Side-chain replacements in an antibody Fv designed against a sturgeon interleukin

The target was an interleukin from Acipenser oxyrinchus oxyrinchus: MSTDIKQLLQCRNPENLEDYYTPEYEPMCEATALRCFSLELDTWLQNYKGENRNQAENHVECFLDTAGYVAEEAQNQSCNKTCEEYDTKKSQQFLHALENFIQESISNK

The starting Fv had these heavy-chain and light-chain sequences: VH: EVQLVESGGGLVQPGGSLRLSCAASGFFLEVAGIHWVRQAPGKGLEWVAYIKPSSGDIDYADSVKGRFTISADTSKNTAYLQMNSLRAEDTAVYYCSRTRYYRSSPPVLAYWGQGTLVTVSS VL: DIQMTQSPSSLSASVGDRVTITCRASQAIGNNLAWYQQKPGKAPKLLIYAASNLQSGVPSRFSGSGSGTDFTLTISSLQPEDFATYYCQSTSSPATFGQGTKVEIK

Here is the predicted structure of the unmutated complex.
């Protein structure tokens, strides 16, 4: 996951002006946050107009596959949040926040 | 691991209705492509319908357009096939399947449920 | 729409035989072709995608070749567990299956 996000940060997406719901790390909401990031990253890819679309697709595919697995393995999480309750960020800041989220998730294990 | 479990099959009279469910685990159904494929007894495979909830993409085979509706409830990680105006030729085992890739193309069907039998008979 | 025609419809073979099944598309589909195996009472199983790529967990005795309109599935040395029905599928839109090829014990 983290390596794929580092690669996506190198993929310029200058025409993407969308706001993306950007979960903050909370131990009890990890599965919900991964679902929200997965949905927003799939939308980010749909709006991708930059060069190297095939590379961006491959990294997103790898992230989505891993996120679904990690969320399935998350234990006893009880979370009342919906994606819409999180703050939004633009494309570059969203990807940075996602990278930080992954690193924080790893550190709290 | 990716798992798909179909349910809701049974015996129904011609003109009747039935709703099939495809419960998914091991992935977020909202970002995946889900297909329904059917197989009449002793016959080959026939594609029926497709949905990808995140993109809103939906498509149907001509043989079921106007009678079948595919949908998803992402909070339950479950896809549905609402079948109305059923005919004898709709008798089949119905499989749900997830594509190998999250992107819409190509529709390579890598993950399959075990199927649910629908019998349309007087 | 793309029509997929398999040949033969059925065949009889012995364990150890080399088996070849062909699939023809009604128009060119590049390498957008998948092969599936189905045993009685079971769901289909993906064998080959993109005409020649072996799906994870599929034995190396299975191989796929071809492009454009003519495609081939080959089983290099038939095993007892390979007696099944095989389907080709165009992975161009819409997804269209061939009629199937049944491989039976001789």
């Amino acid at each position: 996951m983290s390596t794929d996000i580092k690669q996506l940060l190198q993929c310029r997406n200058p025409e993407n002006l969308e706001d993306y719901y950007t979960p903050e790390y909370e131990p009890m909401c990890e599965a919900t946050a991964l679902r929200c990031f997965s949905l927003e990253l799939d939308t980010w890819l749909q709006n991708y107009k930059g060069e190297n679309r095939n590379q961006a697709e491959n990294h997103v595919e790898c992230f989505l596959d891993t996120a679904g697995y990690v969320a399935e393995e998350a234990q006893n999480q009880s979370c009342n949040k919906t994606c819409e309750e999180y703050d939004t960020k633009k494309s570059q800041q969203f990807l940075h926040a996602l990278e930080n989220f992954i690193q924080e998730s790893i550190s709290n294990k | 691991e990716v798992q798909l479990v179909e349910s809701g099959g049974g015996l129904v009279q011609p003109g009747g209705s039935l709703r099939l469910s495809c419960a998914a685990s091991g992935f977020f159904l909202e970002v995946a492509g889900i297909h329904w494929v059917r197989q009449a007894p002793g016959k080959g495979l026939e594609w029926v319908a497709y949905i990808k909830p995140s993109s809103g993409d939906i498509d149907y085979a001509d043989s079921v357009k106007g009678r079948f509706t595919i949908s998803a409830d992402t909070s339950k990680n479950t896809a549905y096939l609402q079948m109305n105006s059923l005919r004898a030729e709709d008798t089949a085992v119905y499989y749900c399947s997830r594509t190998r890739y999250y992107r819409s193309s190509p529709p390579v069907l890598a993950y399959w449920g075990q199927g649910t039998l629908v019998t349309v008979s007087s | 729409d793309i029509q997929m025609t398999q040949s033969p419809s059925s065949l009889s073979a012995s364990v150890g035989d080399r088996v070849t099944i062909t699939c023809r598309a009604s128009q060119a589909i590049g390498n957008n072709l998948a092969w599936y195996q189905q045993k009685p009472g079971k769901a289909p199983k993906l064998l080959i995608y993109a005409a020649s790529n072996l799906q994870s967990g599929v034995p190396s005795r299975f191989s796929g070749s071809g492009s454009g309109t003519d495609f081939t599935l080959t089983i290099s040395s038939l095993q007892p567990e390979d007696f099944a029905t095989y389907y080709c599928q165009s992975t161009s839109s819409p997804a269209t299956f061939g009629q199937g090829t049944k491989v039976e014990i001789k």

The site was a helical surface where target L39, L45, V60, L64 and Y69 lay among the acidic D42, E57, E61, D65 and E72, with the basic R35 nearby. Numbering runs sequentially along each chain, without an antibody scheme. All structures and binding effects, however plausible, were computed rather than measured. Each trial was compared with the parent, the best design up to that point.

Trial 1. With heavy-chain F27->L, R98->I, Y101->D and R103->F, predicted binding appeared diminished. The variant could not be placed reliably on the target. In the parent, F27, R98 and Y101 had only grazed target G68, D65 and E61, respectively, while the R103 backbone hydrogen-bonded to E61. Removing two arginines and adding an aspartate may have suited this acidic surface poorly.

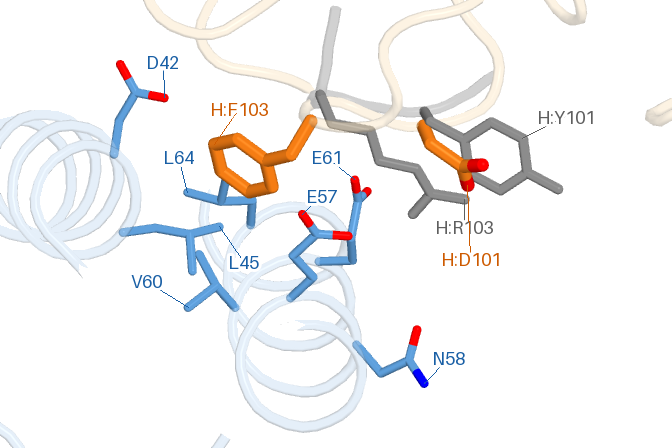
Heavy-chain R103->F and Y101->D near target D42, E57, E61 and L64, with old side chains gray, new ones orange and target residues blue. These views use one predicted model apiece and draw its polar contacts as dashes; only those that persist from model to model count as bonds in the text.

Trial 2. The heavy-chain E30->D, R98->S variant was predicted to perform far worse than the parent. No dependable binding arrangement emerged. E30 had formed a salt bridge with target R35 and rested against L39, and the shorter aspartate may have reached neither. Serine also removed a positive charge near target D65.

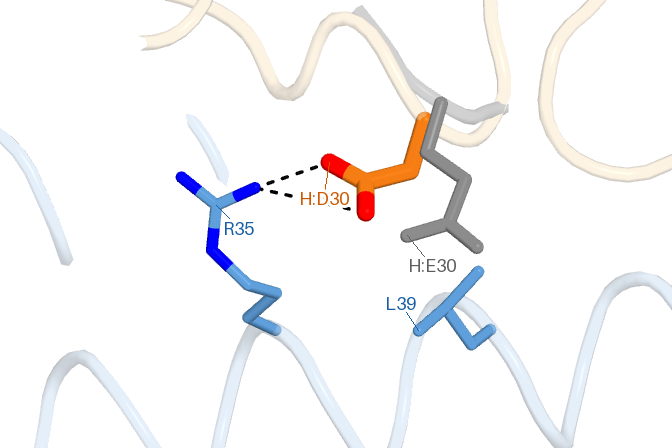
Heavy-chain E30->D beside target R35 and L39.

Trial 3. Following heavy-chain V31->I and K52->S, the Fv was expected to bind more weakly. Its position on the target became uncertain. V31 had lain against target L39, D42 and L64, and K52 had paired with D42. Serine could not keep that salt bridge, and isoleucine may have fitted awkwardly, but the effects were not separated.

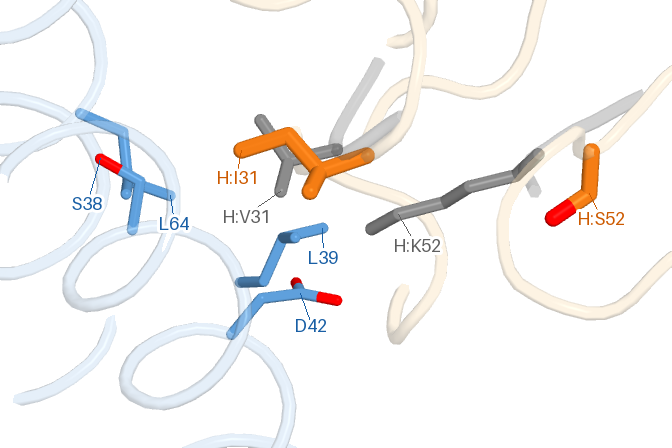
Heavy-chain V31->I and K52->S with target S38, L39, D42 and L64.

Trial 4. Heavy-chain G26->F with light-chain A95->P made the Fv a better predicted binder. Glycine, in CDR-H1, had offered only a backbone hydrogen bond to target E72. Phenylalanine kept it and laid a ring against Y69 and E72, while heavy-chain R103 gained a salt bridge with E61. Light-chain position 95 made no steady target contact before or after, so the added packing was the likelier, though unproven, explanation. This variant became the parent.

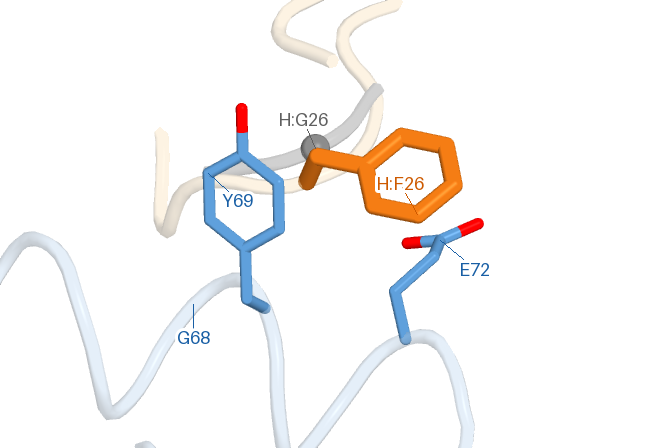
Heavy-chain G26->F beside target G68, Y69 and E72.

Trial 5. Heavy-chain R98->Q with Y101->R was predicted to reduce affinity greatly. The model found no reliable complex. The original CDR-H3 side chains had merely brushed target D65 and E61, too little to explain the loss. R98, replaced for a third time, may have supported the loop from its base.

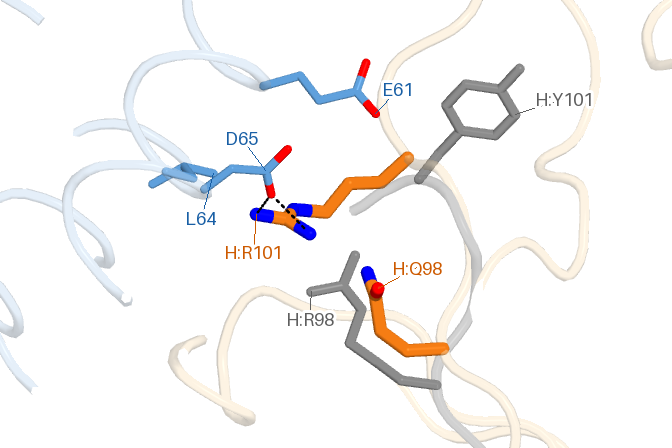
Heavy-chain Y101->R and R98->Q near target E61, L64 and D65.

Trial 6. In the presence of heavy-chain F26->Y and F27->P, modelled binding appeared sharply diminished. The docking became uncertain. Tyrosine added only a hydroxyl to the ring that had met target Y69 and E72. Proline removed the neighbouring ring and restricted the backbone, so it may have distorted CDR-H1.

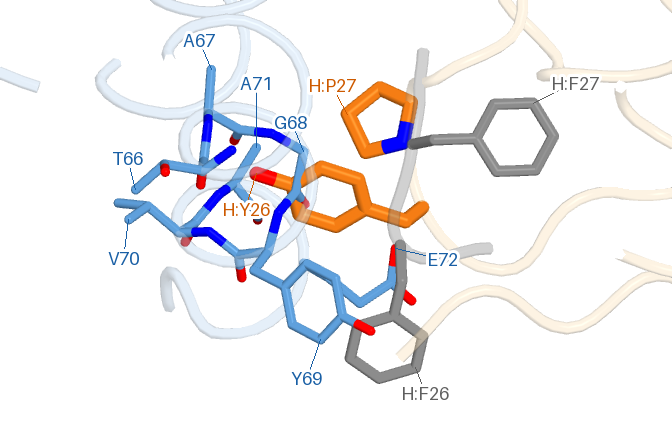
Heavy-chain F26->Y and F27->P, laid onto the parent's pose, with target G68, Y69 and E72.

Trial 7. The heavy-chain F26->I, F27->W variant performed far worse than the parent in the prediction. It had no well-defined position on the target. Isoleucine gave up the flat ring against target Y69, and tryptophan enlarged a residue that had scarcely reached G68. Either could have upset the loop's fit.

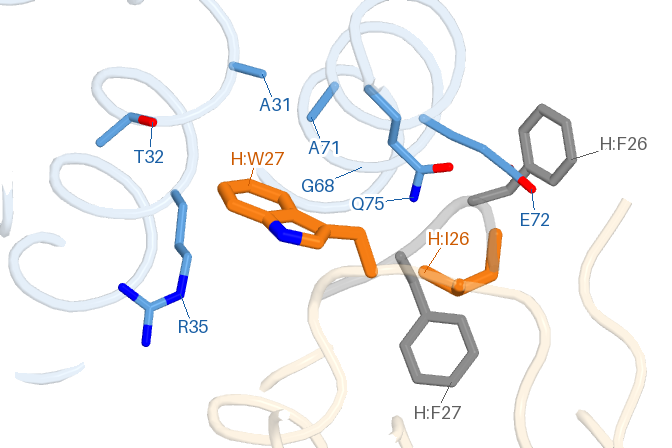
Heavy-chain F26->I and F27->W near target R35, G68, A71 and E72.

Trial 8. After heavy-chain F28->L and K52->R, the Fv was expected to bind much more weakly. No trustworthy complex was obtained. F28 had nestled among target L34, R35, S38, A67, G68 and A71, where small side chains left room for a ring that leucine probably could not match. Arginine preserved the charge of K52, but perhaps not its geometry with target D42.

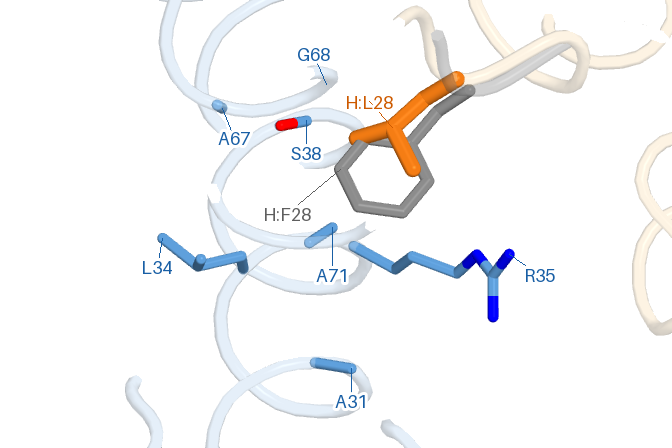
Heavy-chain F28->L among target L34, R35, S38, A67, G68 and A71.

Trial 9. Relative to the parent, heavy-chain V31->L and R103->Y produced a better predicted binder. Leucine kept valine's contacts with target L39 and L64 and also reached D42. Tyrosine gave up arginine's salt bridge with E61 but retained the backbone hydrogen bond, lay against L45, E57, V60, E61 and L64, and hydrogen-bonded to D42. Heavy-chain K52 lost its salt bridge with D42, and F28 exchanged contact with target L34 for L64. Covering nonpolar surface while giving D42 a polar partner apparently outweighed the lost charge pairs. Both replacements were carried forward.

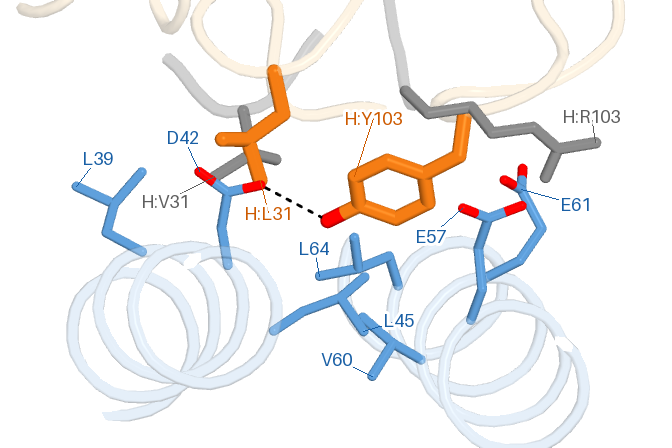
Heavy-chain R103->Y and V31->L with target L39, D42, L45, V60, E61 and L64.

Trial 10. Heavy-chain F26->D with Y101->R was predicted to lower affinity. Aspartate still touched target Y69 and kept the backbone bond to E72, but put a negative charge beside that glutamate. Arginine retained contact with E61 and added a salt bridge to E57 and a hydrogen bond to N58. However, heavy-chain F28 lost its packing with target L64, and Y103 its packing with E61. Repulsion and looser packing probably cost more than the new bonds returned.

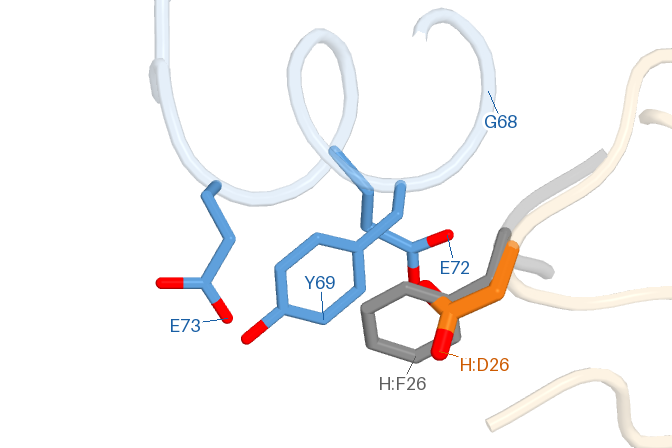
Heavy-chain F26->D beside target G68, Y69, E72 and E73.

Trial 11. With heavy-chain E30->Y, T99->D, R100->I and Y101->Q, predicted binding appeared enhanced. Tyrosine at 30 stayed against target L39 but gave up the salt bridge with R35, and glutamine at 101 touched E61 as tyrosine had. Positions 99 and 100 had no steady target contact in either design. The contacts did not explain the gain, and no single replacement could be credited. All four entered the new parent.

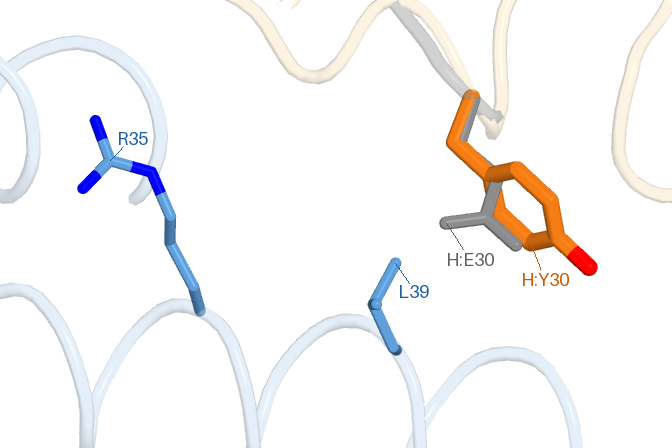
Heavy-chain E30->Y beside target R35 and L39.

Trial 12. The heavy-chain Y30->F, Y102->L, Y103->R, S104->T variant was computed to perform far worse than the parent. Its placement was unreliable. Y30 had touched target L39, Y102 had lain against E61 and L64, Y103 had spanned the surface from D42 to L64, and S104 had hydrogen-bonded to E57. Losing both adjacent CDR-H3 rings was a plausible cause.

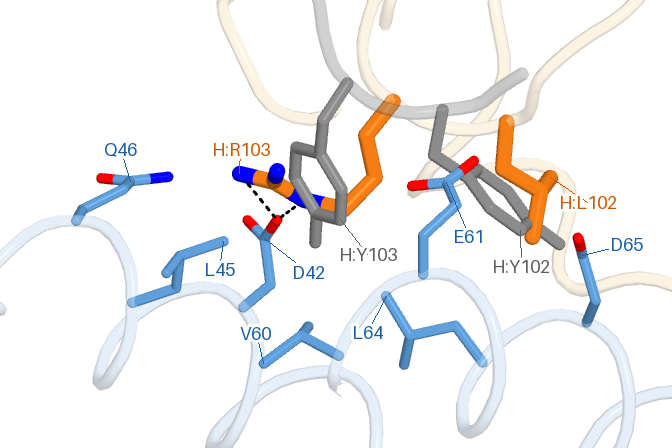
Heavy-chain Y103->R and Y102->L near target D42, L45, V60, E61 and L64.

Trial 13. Following heavy-chain P53->A and P107->S, the Fv was predicted to bind much more weakly. Neither position held a steady target contact before or after, yet heavy-chain S104 lost its hydrogen bond to target E57. Proline limits backbone motion, so a loosened loop may have been responsible.

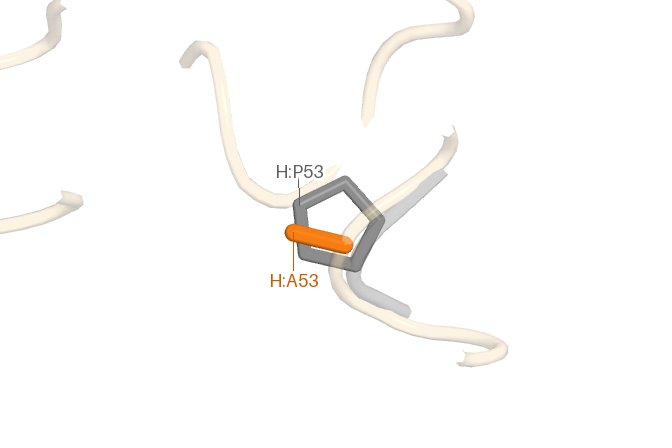
Heavy-chain P53->A, with no target residue close enough to be drawn.

Trial 14. Heavy-chain F26->G, Y30->D, Q101->Y and Y103->R made the Fv a far poorer predicted binder. It could not be docked with confidence. The replacements removed the rings against target Y69, L39 and the L45/V60/L64 patch, and altered a contact with E61. Three restored starting residues, so lost packing in this particular combination was a likelier cause than any one residue being intolerable.

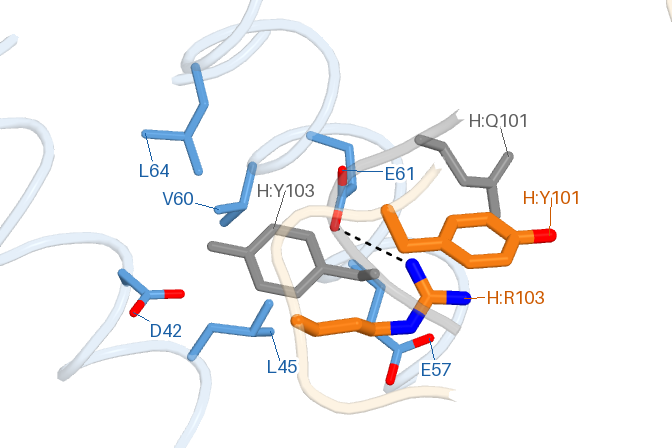
Heavy-chain Y103->R and Q101->Y near target D42, L45, E57, E61 and L64.

Trial 15. Heavy-chain P53->A with light-chain S92->N was predicted to leave affinity about the same. Neither position, old or new, engaged the target steadily. The apparent tolerance of P53->A pointed toward P107->S in CDR-H3 as the main liability in trial 13, although it was never tested alone. The parent was retained.

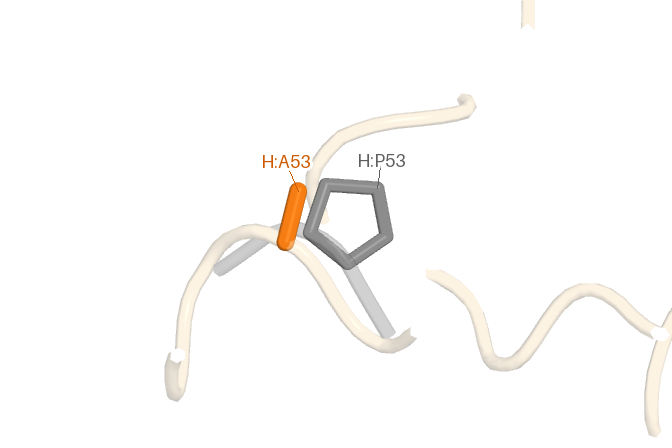
Heavy-chain P53->A, shown without target residues because none lay near enough.

Trial 16. In the presence of heavy-chain F27->V and Y102->H, modelled binding appeared greatly diminished. No reliable arrangement remained. Histidine offered a smaller, more polar ring than Y102 to target E61 and L64. F27 had hardly touched target G68, but every variant replacing it lost a defined position, suggesting a role in shaping CDR-H1.

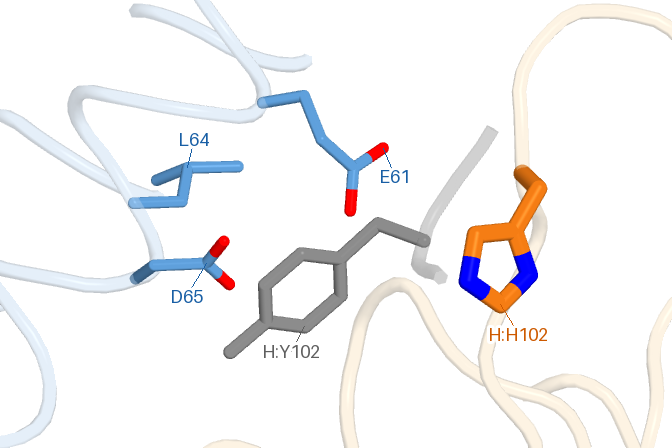
Heavy-chain Y102->H, laid onto the parent's pose, near target E61, L64 and D65.

The best design was that of trial 11, which also carried the replacements from trials 4 and 9. It had a confidently modelled interface and was predicted to bind far better than the starting Fv.

Its sequences were: VH: EVQLVESGGGLVQPGGSLRLSCAASFFFLYLAGIHWVRQAPGKGLEWVAYIKPSSGDIDYADSVKGRFTISADTSKNTAYLQMNSLRAEDTAVYYCSRDIQYYSSPPVLAYWGQGTLVTVSS VL: DIQMTQSPSSLSASVGDRVTITCRASQAIGNNLAWYQQKPGKAPKLLIYAASNLQSGVPSRFSGSGSGTDFTLTISSLQPEDFATYYCQSTSSPPTFGQGTKVEIK

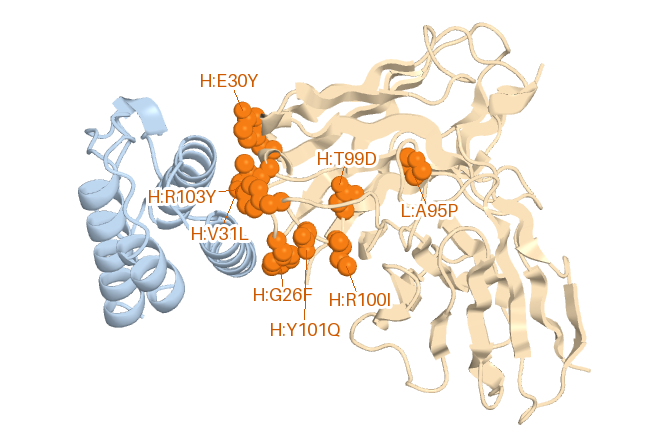
The final complex, with the target pale blue, the Fv pale orange and side chains that differ from the start as orange spheres.

Despite the target's acidity, the predictions favored aromatic and aliphatic packing over salt bridges, with heavy-chain CDR-H1 and CDR-H3 carrying the interface. In CDR-H1 they favored phenylalanine at 26 against target Y69 and E72, phenylalanine at 28 over A67, G68 and A71, tyrosine at 30 against L39, and leucine at 31 against L39 and L64. In CDR-H3 they favored tyrosine at 102 against target E61 and L64, and tyrosine at 103 to cover L45, V60 and L64 while hydrogen-bonding to D42. Both tyrosines held E61 through their backbones, flanked by Q101 against E61 and S104 bonded to E57.

The predictions disfavored a negative charge beside target E72, the loss of the rings at heavy-chain 26, 28, 102 and 103, and replacement of heavy-chain F27, R98 or P107, which may have shaped the loops despite little target contact. Because every trial combined replacements, these preferences remained inferences about each position.